The target is a concanavalin A-like lectin/glucanase from Dothideomycetes.

Target sequence: MFLVLLFAIGVFAQSSHYLFGPSFGIRTYPGNNAIIESFETTLLPGAPTDPPQSRLAIWPGLDTSNGDLIQPIVVSSNELMYTSGCGNPGKGYWCVFASTLHNRGQITGKQAPLAGTEGVHILIKYNPSTKKYDQTVSINGKAVSTLSTSSGKANGFYMQTECQGSHKGVVNAHSYVNTTIILEKPEPGWGLRPTRIINATADKAVTADAGKTWFFKSINIKQSLAPNDYKSN

Starting nanobody (VHH), numbered sequentially along the chain: QVQLQESGGGLVQPGGSLRLSCIASGRTSYISLMGWFRQVPGKERTFVSGINWYNGDTYYVNSVKGRFTISRDRAKNTVYLQMNSLKPEDTAVYYCAALAGRDFKTYWGQGTQVTVSS

The predicted pose of the binder on its target:
């Protein structure tokens, strides 16, 4: 309970809960008026840190106008309750689930194990009938986690590597392949102007419909060392 | 940030039933999962059952399937474990646990003793 207070023994672990590492994206900023209708990618996560450490998360996320972050998450952790939700799959496995960060809490779908050698398909799509974003997380062509949440309109995306400050070790290189983003309206040049590139590379985005649909063949996240290559926000 | 208070433990004969309750307080709007672990002296704490706080999906270790039922009341910030057909090997300290916040940190209750003995 003293994890949020400045007391001697727990202070540094409490005060530096989140460190942010390699990233790629096109995020919200003044003059970026794009609204994301559909976001689709396949994450090839590689193996998690071995042995497991405190939380390590890899996710594609959508910024929204109400401050929610729509973020299906691939997570490794040594927290007992955490791994139990994924059936304690053991060494070399991540836990994956649909998720929305709302008011500092996570609204989550069903949790499923993901081997580091597997890819996970992620689809986030605005449903105008319900006015919600629908998340579908699939492994080997089968949906393993879904979630529908009401958020503001999505106006940016980023791929992010994130850990707790006590996480130590190599975070393996990983990639997002076949990323397709459909905007509400055509926005010429949008996909060619990434606003976030931190230890990441990407193939040049292409569009065949004047900037309504943007395609990245590959977005590659470089290997990093936690916590040395990581910063607090 | 999240405080957990268990109740409902006690002494019961084999084949009997107990119902554990756990009330969460503090920043409870950030809870994503709740559940129960148990610990026998000299051994590590092991998973018993869990429930997804929003959609109600339940999880059980194989040794309790069909005998234990987890449920929640979100309005009361309370999780329950109905334990039926209790066996001596169910004897343990039962800990309520909550997974909460954007860092998915585990918070623990103080534990409640369950003893199954003739």
């Amino acid at each position: 309970m003293f994890l949020v207070l400045l007391f001697a023994i727990g202070v540094f672990a409490q005060s530096s809960h989140y460190l942010f590492g390699p990233s790629f994206g096109i995020r919200t900023y003044p003059g970026n008026n794009a609204i994301i209708e559909s976001f689709e990618t396949t994450l090839l996560p590689g193996a998690p840190t071995d042995p497991p450490q405190s939380r390590l998360a890899i996710w594609p996320g959508l910024d929204t106008s109400n401050g929610d972050l729509i973020q299906p998450i691939v997570v490794s952790s040594n927290e007992l309750m955490y791994t139990s939700g994924c059936g304690n799959p053991g060494k070399g496995y991540w836990c994956v689930f649909a998720s929305t960060l709302h008011n500092r809490g996570q609204i989550t779908g069903k949790q499923a194990p993901l081997a580091g050698t597997e890819g996970v398909h992620i689809l986030i799509k605005y449903n105008p009938s319900t006015k919600k974003y629908d998340q579908t997380v699939s492994i080997n062509g089968k949906a393993v986690s879904t979630l529908s949440t009401s958020s503001g309109k999505a106006n940016g995306f980023y791929m992010q590597t994130e850990c707790q400050g006590s996480h130590k070790g190599v975070v393996n290189a990983h990639s997002y392949v076949n990323t397709t983003i459909i905007l509400e309206k055509p926005e010429p040049g949008w996909g060619l102007r990434p606003t976030r590139i931190i230890n990441a590379t990407a193939d040049k985005a292409v569009t065949a419909d004047a900037g309504k649909t943007w395609f990245f063949k590959s977005i590659n996240i470089k290997q990093s060392l936690a916590p040395n290559d990581y910063k607090s926000n | 940030q999240v405080q957990l208070q268990e109740s409902g433990g006690g002494l019961v004969q084999p084949g009997g039933s107990l119902r554990l309750s756990c009330i969460a307080s503090g920043r409870t709007s950030y809870i994503s999962l709740m559940g129960w672990f148990r610990q026998v002296p000299g051994k590590e704490r092991t998973f018993v059952s869990g429930i997804n706080w929003y959609n109600g999906d339940t999880y059980y270790v194989n040794s309790v399937k069909g005998r234990f039922t987890i449920s929640r009341d979100r309005a009361k910030n309370t999780v329950y474990l109905q334990m039926n057909s209790l066996k001596p090997e169910d004897t343990a300290v039962y800990y309520c646990a909550a997974l909460a916040g954007r860092d998915f940190k585990t918070y623990w209750g103080q534990g409640t003793q369950v003893t199954v003995s003739s």

All structures here are computational predictions, and all outcomes are calculated from their interfaces rather than measured.

## Variant 1: R102L

Q: What does R102L, which trades a positive charge for a hydrophobic side chain in the binder's CDR3, do to the starting design?

A: Predicted affinity stays about the same. Neither design docks in a reliable position, so there are no trustworthy contacts to compare. The starting design remains the baseline.

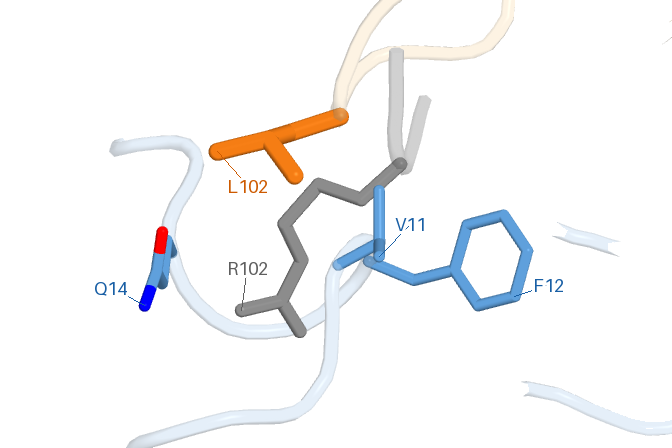
R102L near target V11, F12 and Q14, with the old binder laid onto the new pose, the old side chain gray, the new one orange and target residues blue. These views use one predicted model apiece and draw its polar contacts as dashes; the text goes by what most predictions agree on, which may be fewer bonds.

## Variant 2: L99F

Q: L99F puts an aromatic ring into CDR3. How does the variant fare?

A: It is a poorer predicted binder and is dropped. Phenylalanine is larger and more rigid than leucine, but the binder's placement is uncertain with either residue, so contacts cannot explain the decline.

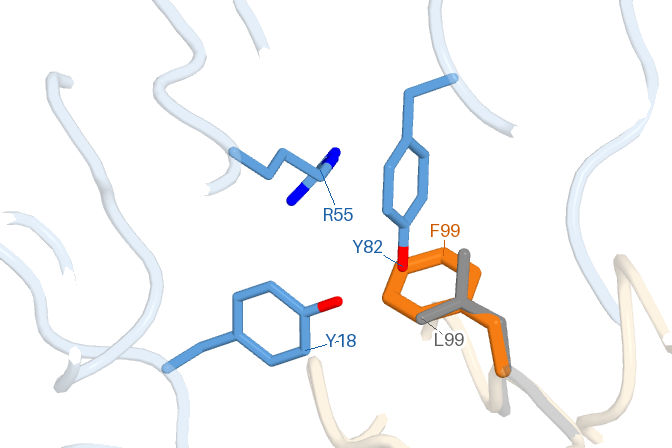
L99F with target Y18, R55 and Y82, the old binder superposed on the new pose.

## Variant 3: G35E

Q: What follows when G35E adds an acidic side chain at the end of CDR1?

A: Predicted affinity falls. Glutamate brings bulk and charge where glycine has neither, but without a dependable model of either complex the cause stays open. The baseline is unchanged.

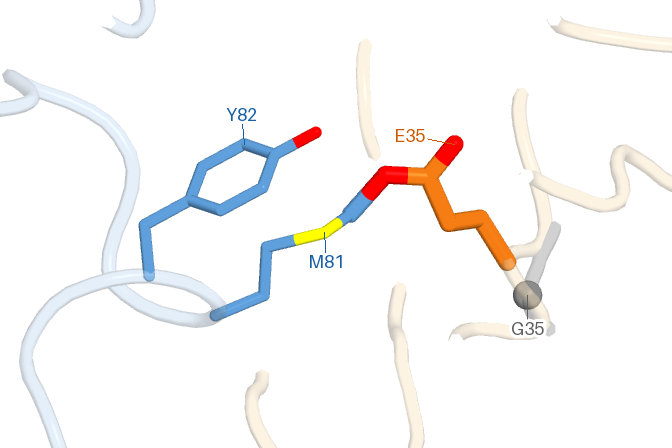
G35E with target M81 and Y82, the old binder overlaid on the new pose.

## Variant 4: D103Y

Q: D103Y replaces a small acid in CDR3 with tyrosine. What is the effect?

A: Predicted affinity rises sharply, and the nanobody now adopts a well-defined pose. Binder Y103 lies against target Y18, F20 and E162, while its backbone hydrogen-bonds to target Y82. A ring plausibly suits this partly aromatic patch better than aspartate, which could also be repelled by E162. D103Y enters the baseline.

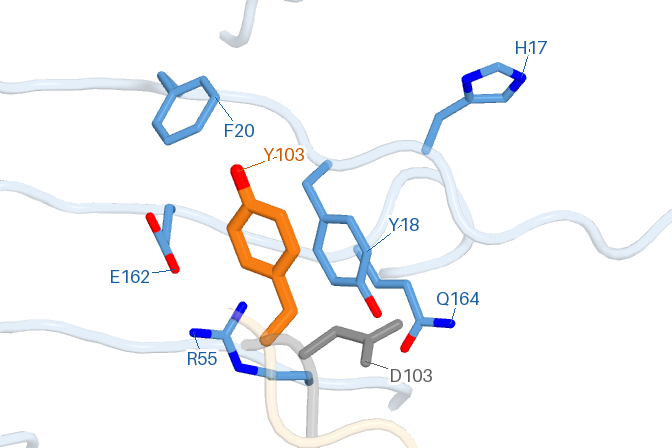
D103Y among target H17, Y18, F20, R55, E162 and Q164.

## Variant 5: N52T

Q: With Y103 in place, how does N52T in CDR2 affect the design?

A: The modelled interface improves. Binder N52 hydrogen-bonds to the backbone of target T108, whereas T52 only grazes T108 and G109. New packing appears elsewhere: binder L33 on target M81, binder Y54 on target L147 and binder D57 on target K110. Binder Y103, meanwhile, leaves target F20. The shorter side chain may let the loops settle more closely, outweighing the lost bond. N52T is carried forward.

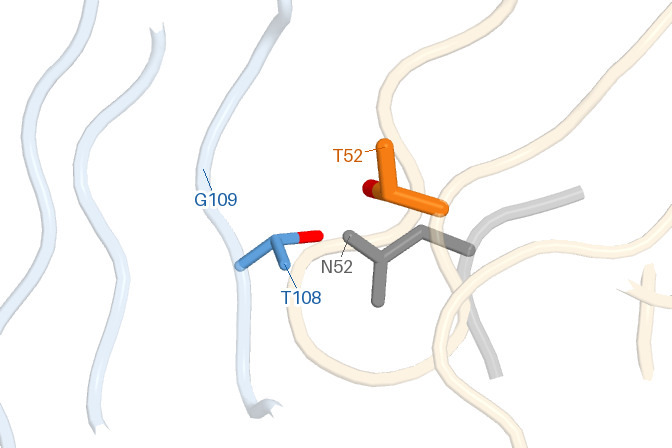
N52T beside target T108 and G109.

## Variant 6: Y103F

Q: What happens when Y103F removes the hydroxyl from this CDR3 tyrosine?

A: Predicted affinity hardly moves. In the current baseline, binder Y103 rests on target Y18 and R55; F103 keeps Y18 and exchanges R55 for F20. This suggests that the ring matters more than its hydroxyl. The baseline keeps tyrosine.

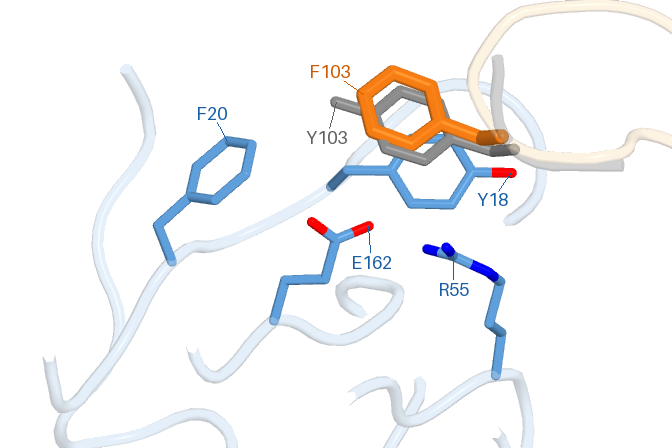
Y103F with target Y18, F20, R55 and E162.

## Variant 7: G101T

Q: G101T gives a CDR3 glycine a branched side chain. What is the result?

A: The modelled interface deteriorates badly. Binder G101 just brushes target R104, G105 and Q106. T101 presses against Q106, and its backbone hydrogen-bonds to target Y18. Other binder residues gain contacts with target K110, Q111 and R55, but two hydrogen bonds to the target backbone vanish: binder S32 to target Q106, and binder R102 to target R104. Binder Y54 also loses target L147. Glycine's size or flexibility probably allows the loop shape that supports those bonds, and G101 stays.

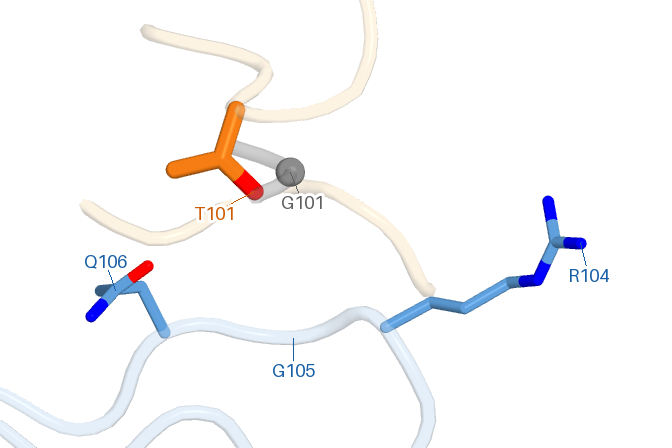
G101T alongside target R104, G105 and Q106.

## Variant 8: S32L

Q: How does the design respond to S32L, from small and polar to larger and hydrophobic, in CDR1?

A: Predicted affinity decreases steeply. Binder S32 hydrogen-bonds to the backbone of target Q106; with leucine, the binder can no longer be placed reliably. Leucine's side chain cannot form that bond and may crowd the target strand. The mutation is discarded.

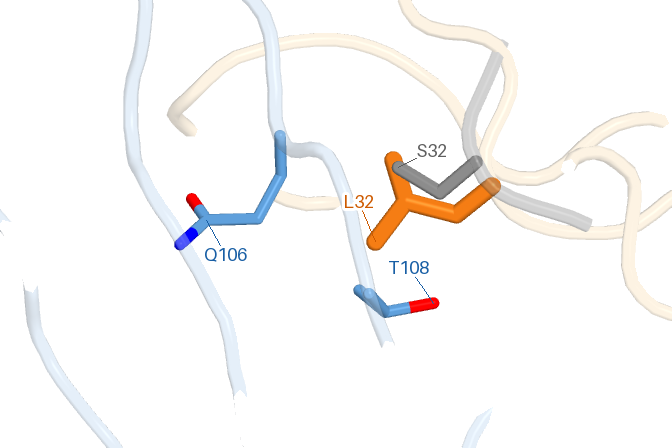
S32L near target Q106 and T108.

## Variant 9: T106S

Q: T106S removes a methyl group in CDR3. How does it compare with the baseline?

A: The two are about equal as predicted binders. Binder T106 hydrogen-bonds to target E79 and touches target M81. Serine retains the hydroxyl and the bond but gives up the packing, which appears to contribute little. Threonine is kept.

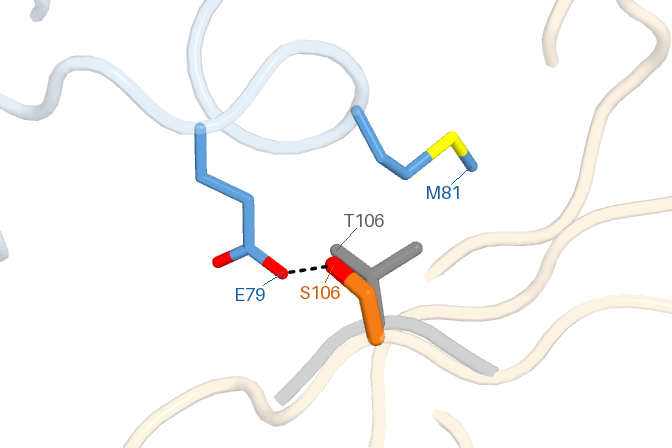
T106S with target E79 and M81.

## Variant 10: Y30F

Q: What does Y30F, the loss of a hydroxyl in CDR1, do?

A: It leaves predicted affinity essentially level. Binder Y30 both hydrogen-bonds to target R104 and lies against it, while F30 preserves only the packing. An aromatic ring beside the arginine seems sufficient, perhaps because water can replace the bond. Y30 remains.

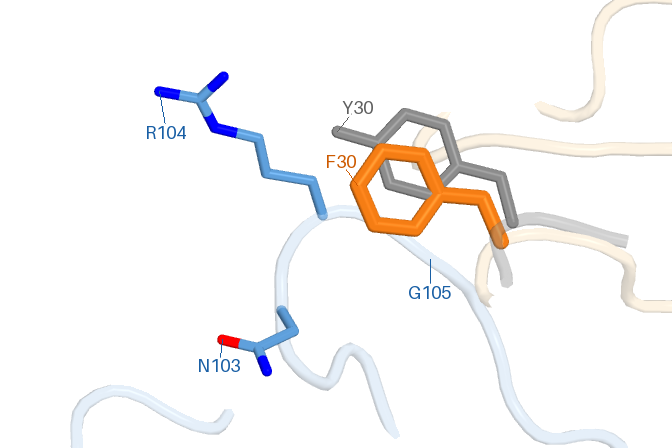
Y30F next to target N103, R104 and G105.

## Variant 11: M34L

Q: M34L swaps one hydrophobic CDR1 residue for another. What changes?

A: The modelled interface is about as good as before. Binder M34 makes only glancing contact with target M81, and L34 has no consistent contact with the target. There is apparently little to lose here, and the baseline stands.

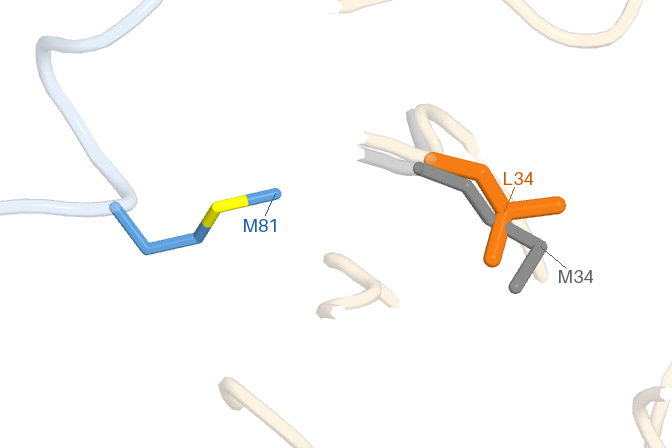
M34L near target M81.

## Variant 12: R27S

Q: What is the effect of removing a positive charge from CDR1 with R27S?

A: Predicted affinity is roughly unchanged. Binder R27 sits near the similarly charged target R104, while S27 makes no lasting contact. Binder Y59 gains packing on target Q111 as binder Y54 loses target L147. Any repulsion may be weak, or its relief may be offset by these shifts. R27S is not adopted.

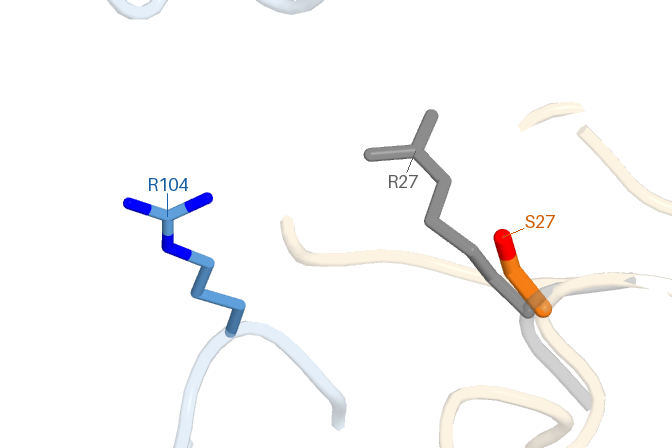
R27S with target R104.

## Variant 13: M34Q

Q: How does M34Q, a polar replacement of similar length in CDR1, perform?

A: It has little effect on predicted binding. Like methionine, binder Q34 merely skims target M81. Together with M34L, this suggests that the interface depends little on this side chain. M34 stays in the baseline.

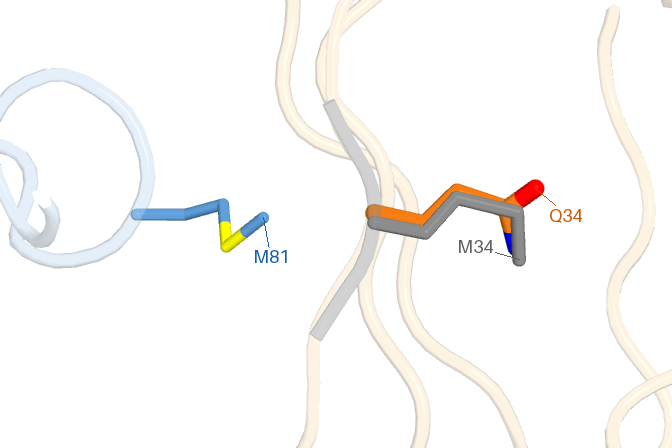
M34Q beside target M81.

## Variant 14: L99F

Q: What does L99F in CDR3 do now that the baseline carries D103Y and N52T?

A: It is predicted to diminish binding greatly. Binder L99 nestles against M81 and Y82 on a target helix, and with F99 no convincing pose is found. The ring is probably too large or the wrong shape for this spot, consistent with its poorer result in the starting design. Leucine is retained.

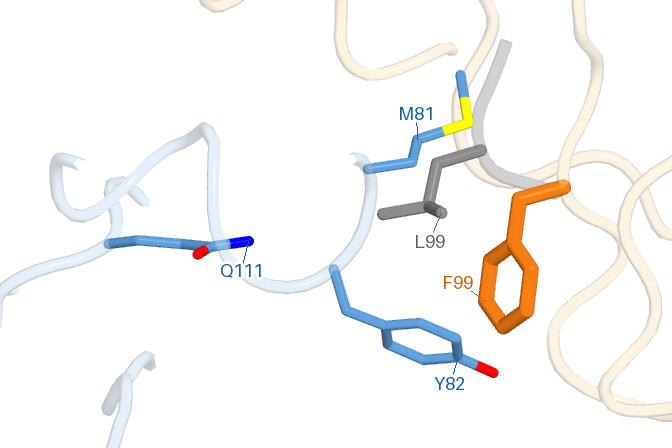
L99F with target M81, Y82 and Q111.

## Variant 15: S32Y

Q: S32Y keeps a hydroxyl in CDR1 but mounts it on a ring. How does that turn out?

A: The variant is a far poorer predicted binder. The baseline's hydrogen bond from binder S32 to the backbone of target Q106 gives way to an uncertain placement of the whole binder. Tyrosine's hydroxyl lies much farther from the main chain, and, as with leucine, bulk likely prevents a close approach. Serine stays.

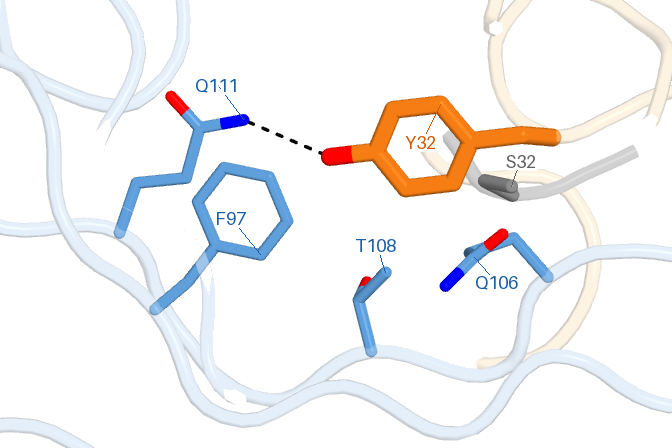
S32Y among target F97, Q106, T108 and Q111.

## Variant 16: F104M

Q: F104M replaces a CDR3 ring with a flexible hydrophobic chain. What happens?

A: Predicted affinity increases. Binder F104 contacts target I73, Y82, F97, Q106 and T108. M104 keeps the packing on F97, Q106 and T108, and its backbone hydrogen-bonds to Y82. Binder Y103 adds a bond from its backbone to target R55, and the binder's framework residues F47 and W108 reach target G85 and L80, respectively. Binder Y54, Y59 and A97 lose their respective contacts with target L147, G85 and M81. Methionine may fill the site while letting the loop backbone seat better. F104M joins the baseline.

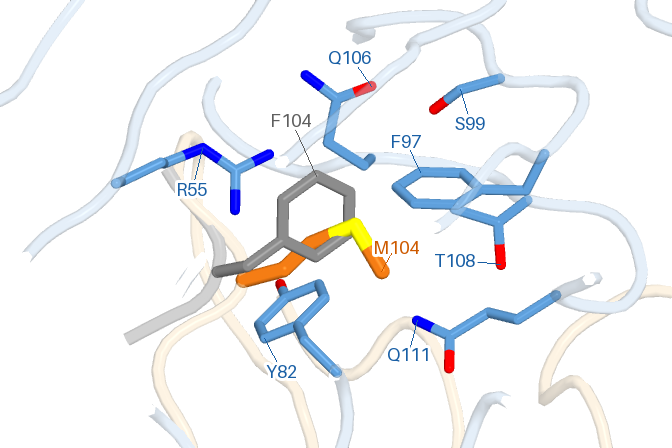
F104M surrounded by target R55, Y82, F97, S99, Q106, T108 and Q111.

## What the predictions favor

The best design combines D103Y, N52T and F104M, and is a far better predicted binder than the start.

Final sequence: QVQLQESGGGLVQPGGSLRLSCIASGRTSYISLMGWFRQVPGKERTFVSGITWYNGDTYYVNSVKGRFTISRDRAKNTVYLQMNSLKPEDTAVYYCAALAGRYMKTYWGQGTQVTVSS

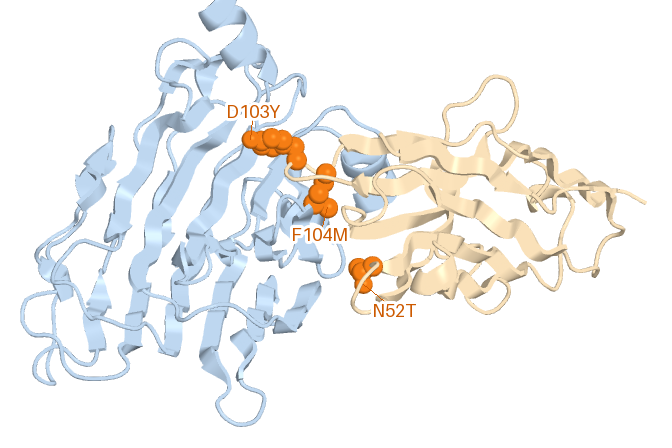
The whole final complex, with the target pale blue, the binder pale orange and side chains that differ from the start as orange spheres.

The predictions favor an interface led by the binder's CDR3. Position 103 suits an aromatic ring, tyrosine or phenylalanine, against target Y18. Position 104 suits a flexible methionine against target F97, Q106 and T108, and position 99 a leucine against target M81. Binder L33 and framework residues F37, R45, F47 and W108 add packing around the target's helical L80, M81, S84 and G85, though no variant tests them.

Along target R104 to G109, the models favor small binder residues: serine at 32 for its hydrogen bond, glycine at 101 beside the backbone bonds of R102, and threonine over asparagine at 52. Either serine or threonine at binder position 106 can bond to target E79, and the substitutions tried at binder positions 27, 30 and 34 make little difference.

The main thing to avoid is added bulk at binder positions 32, 99 and 101, where every enlargement tried lowers predicted affinity. Glutamate at 35 is also disfavored, though that evidence comes only from the uncertainly placed starting design.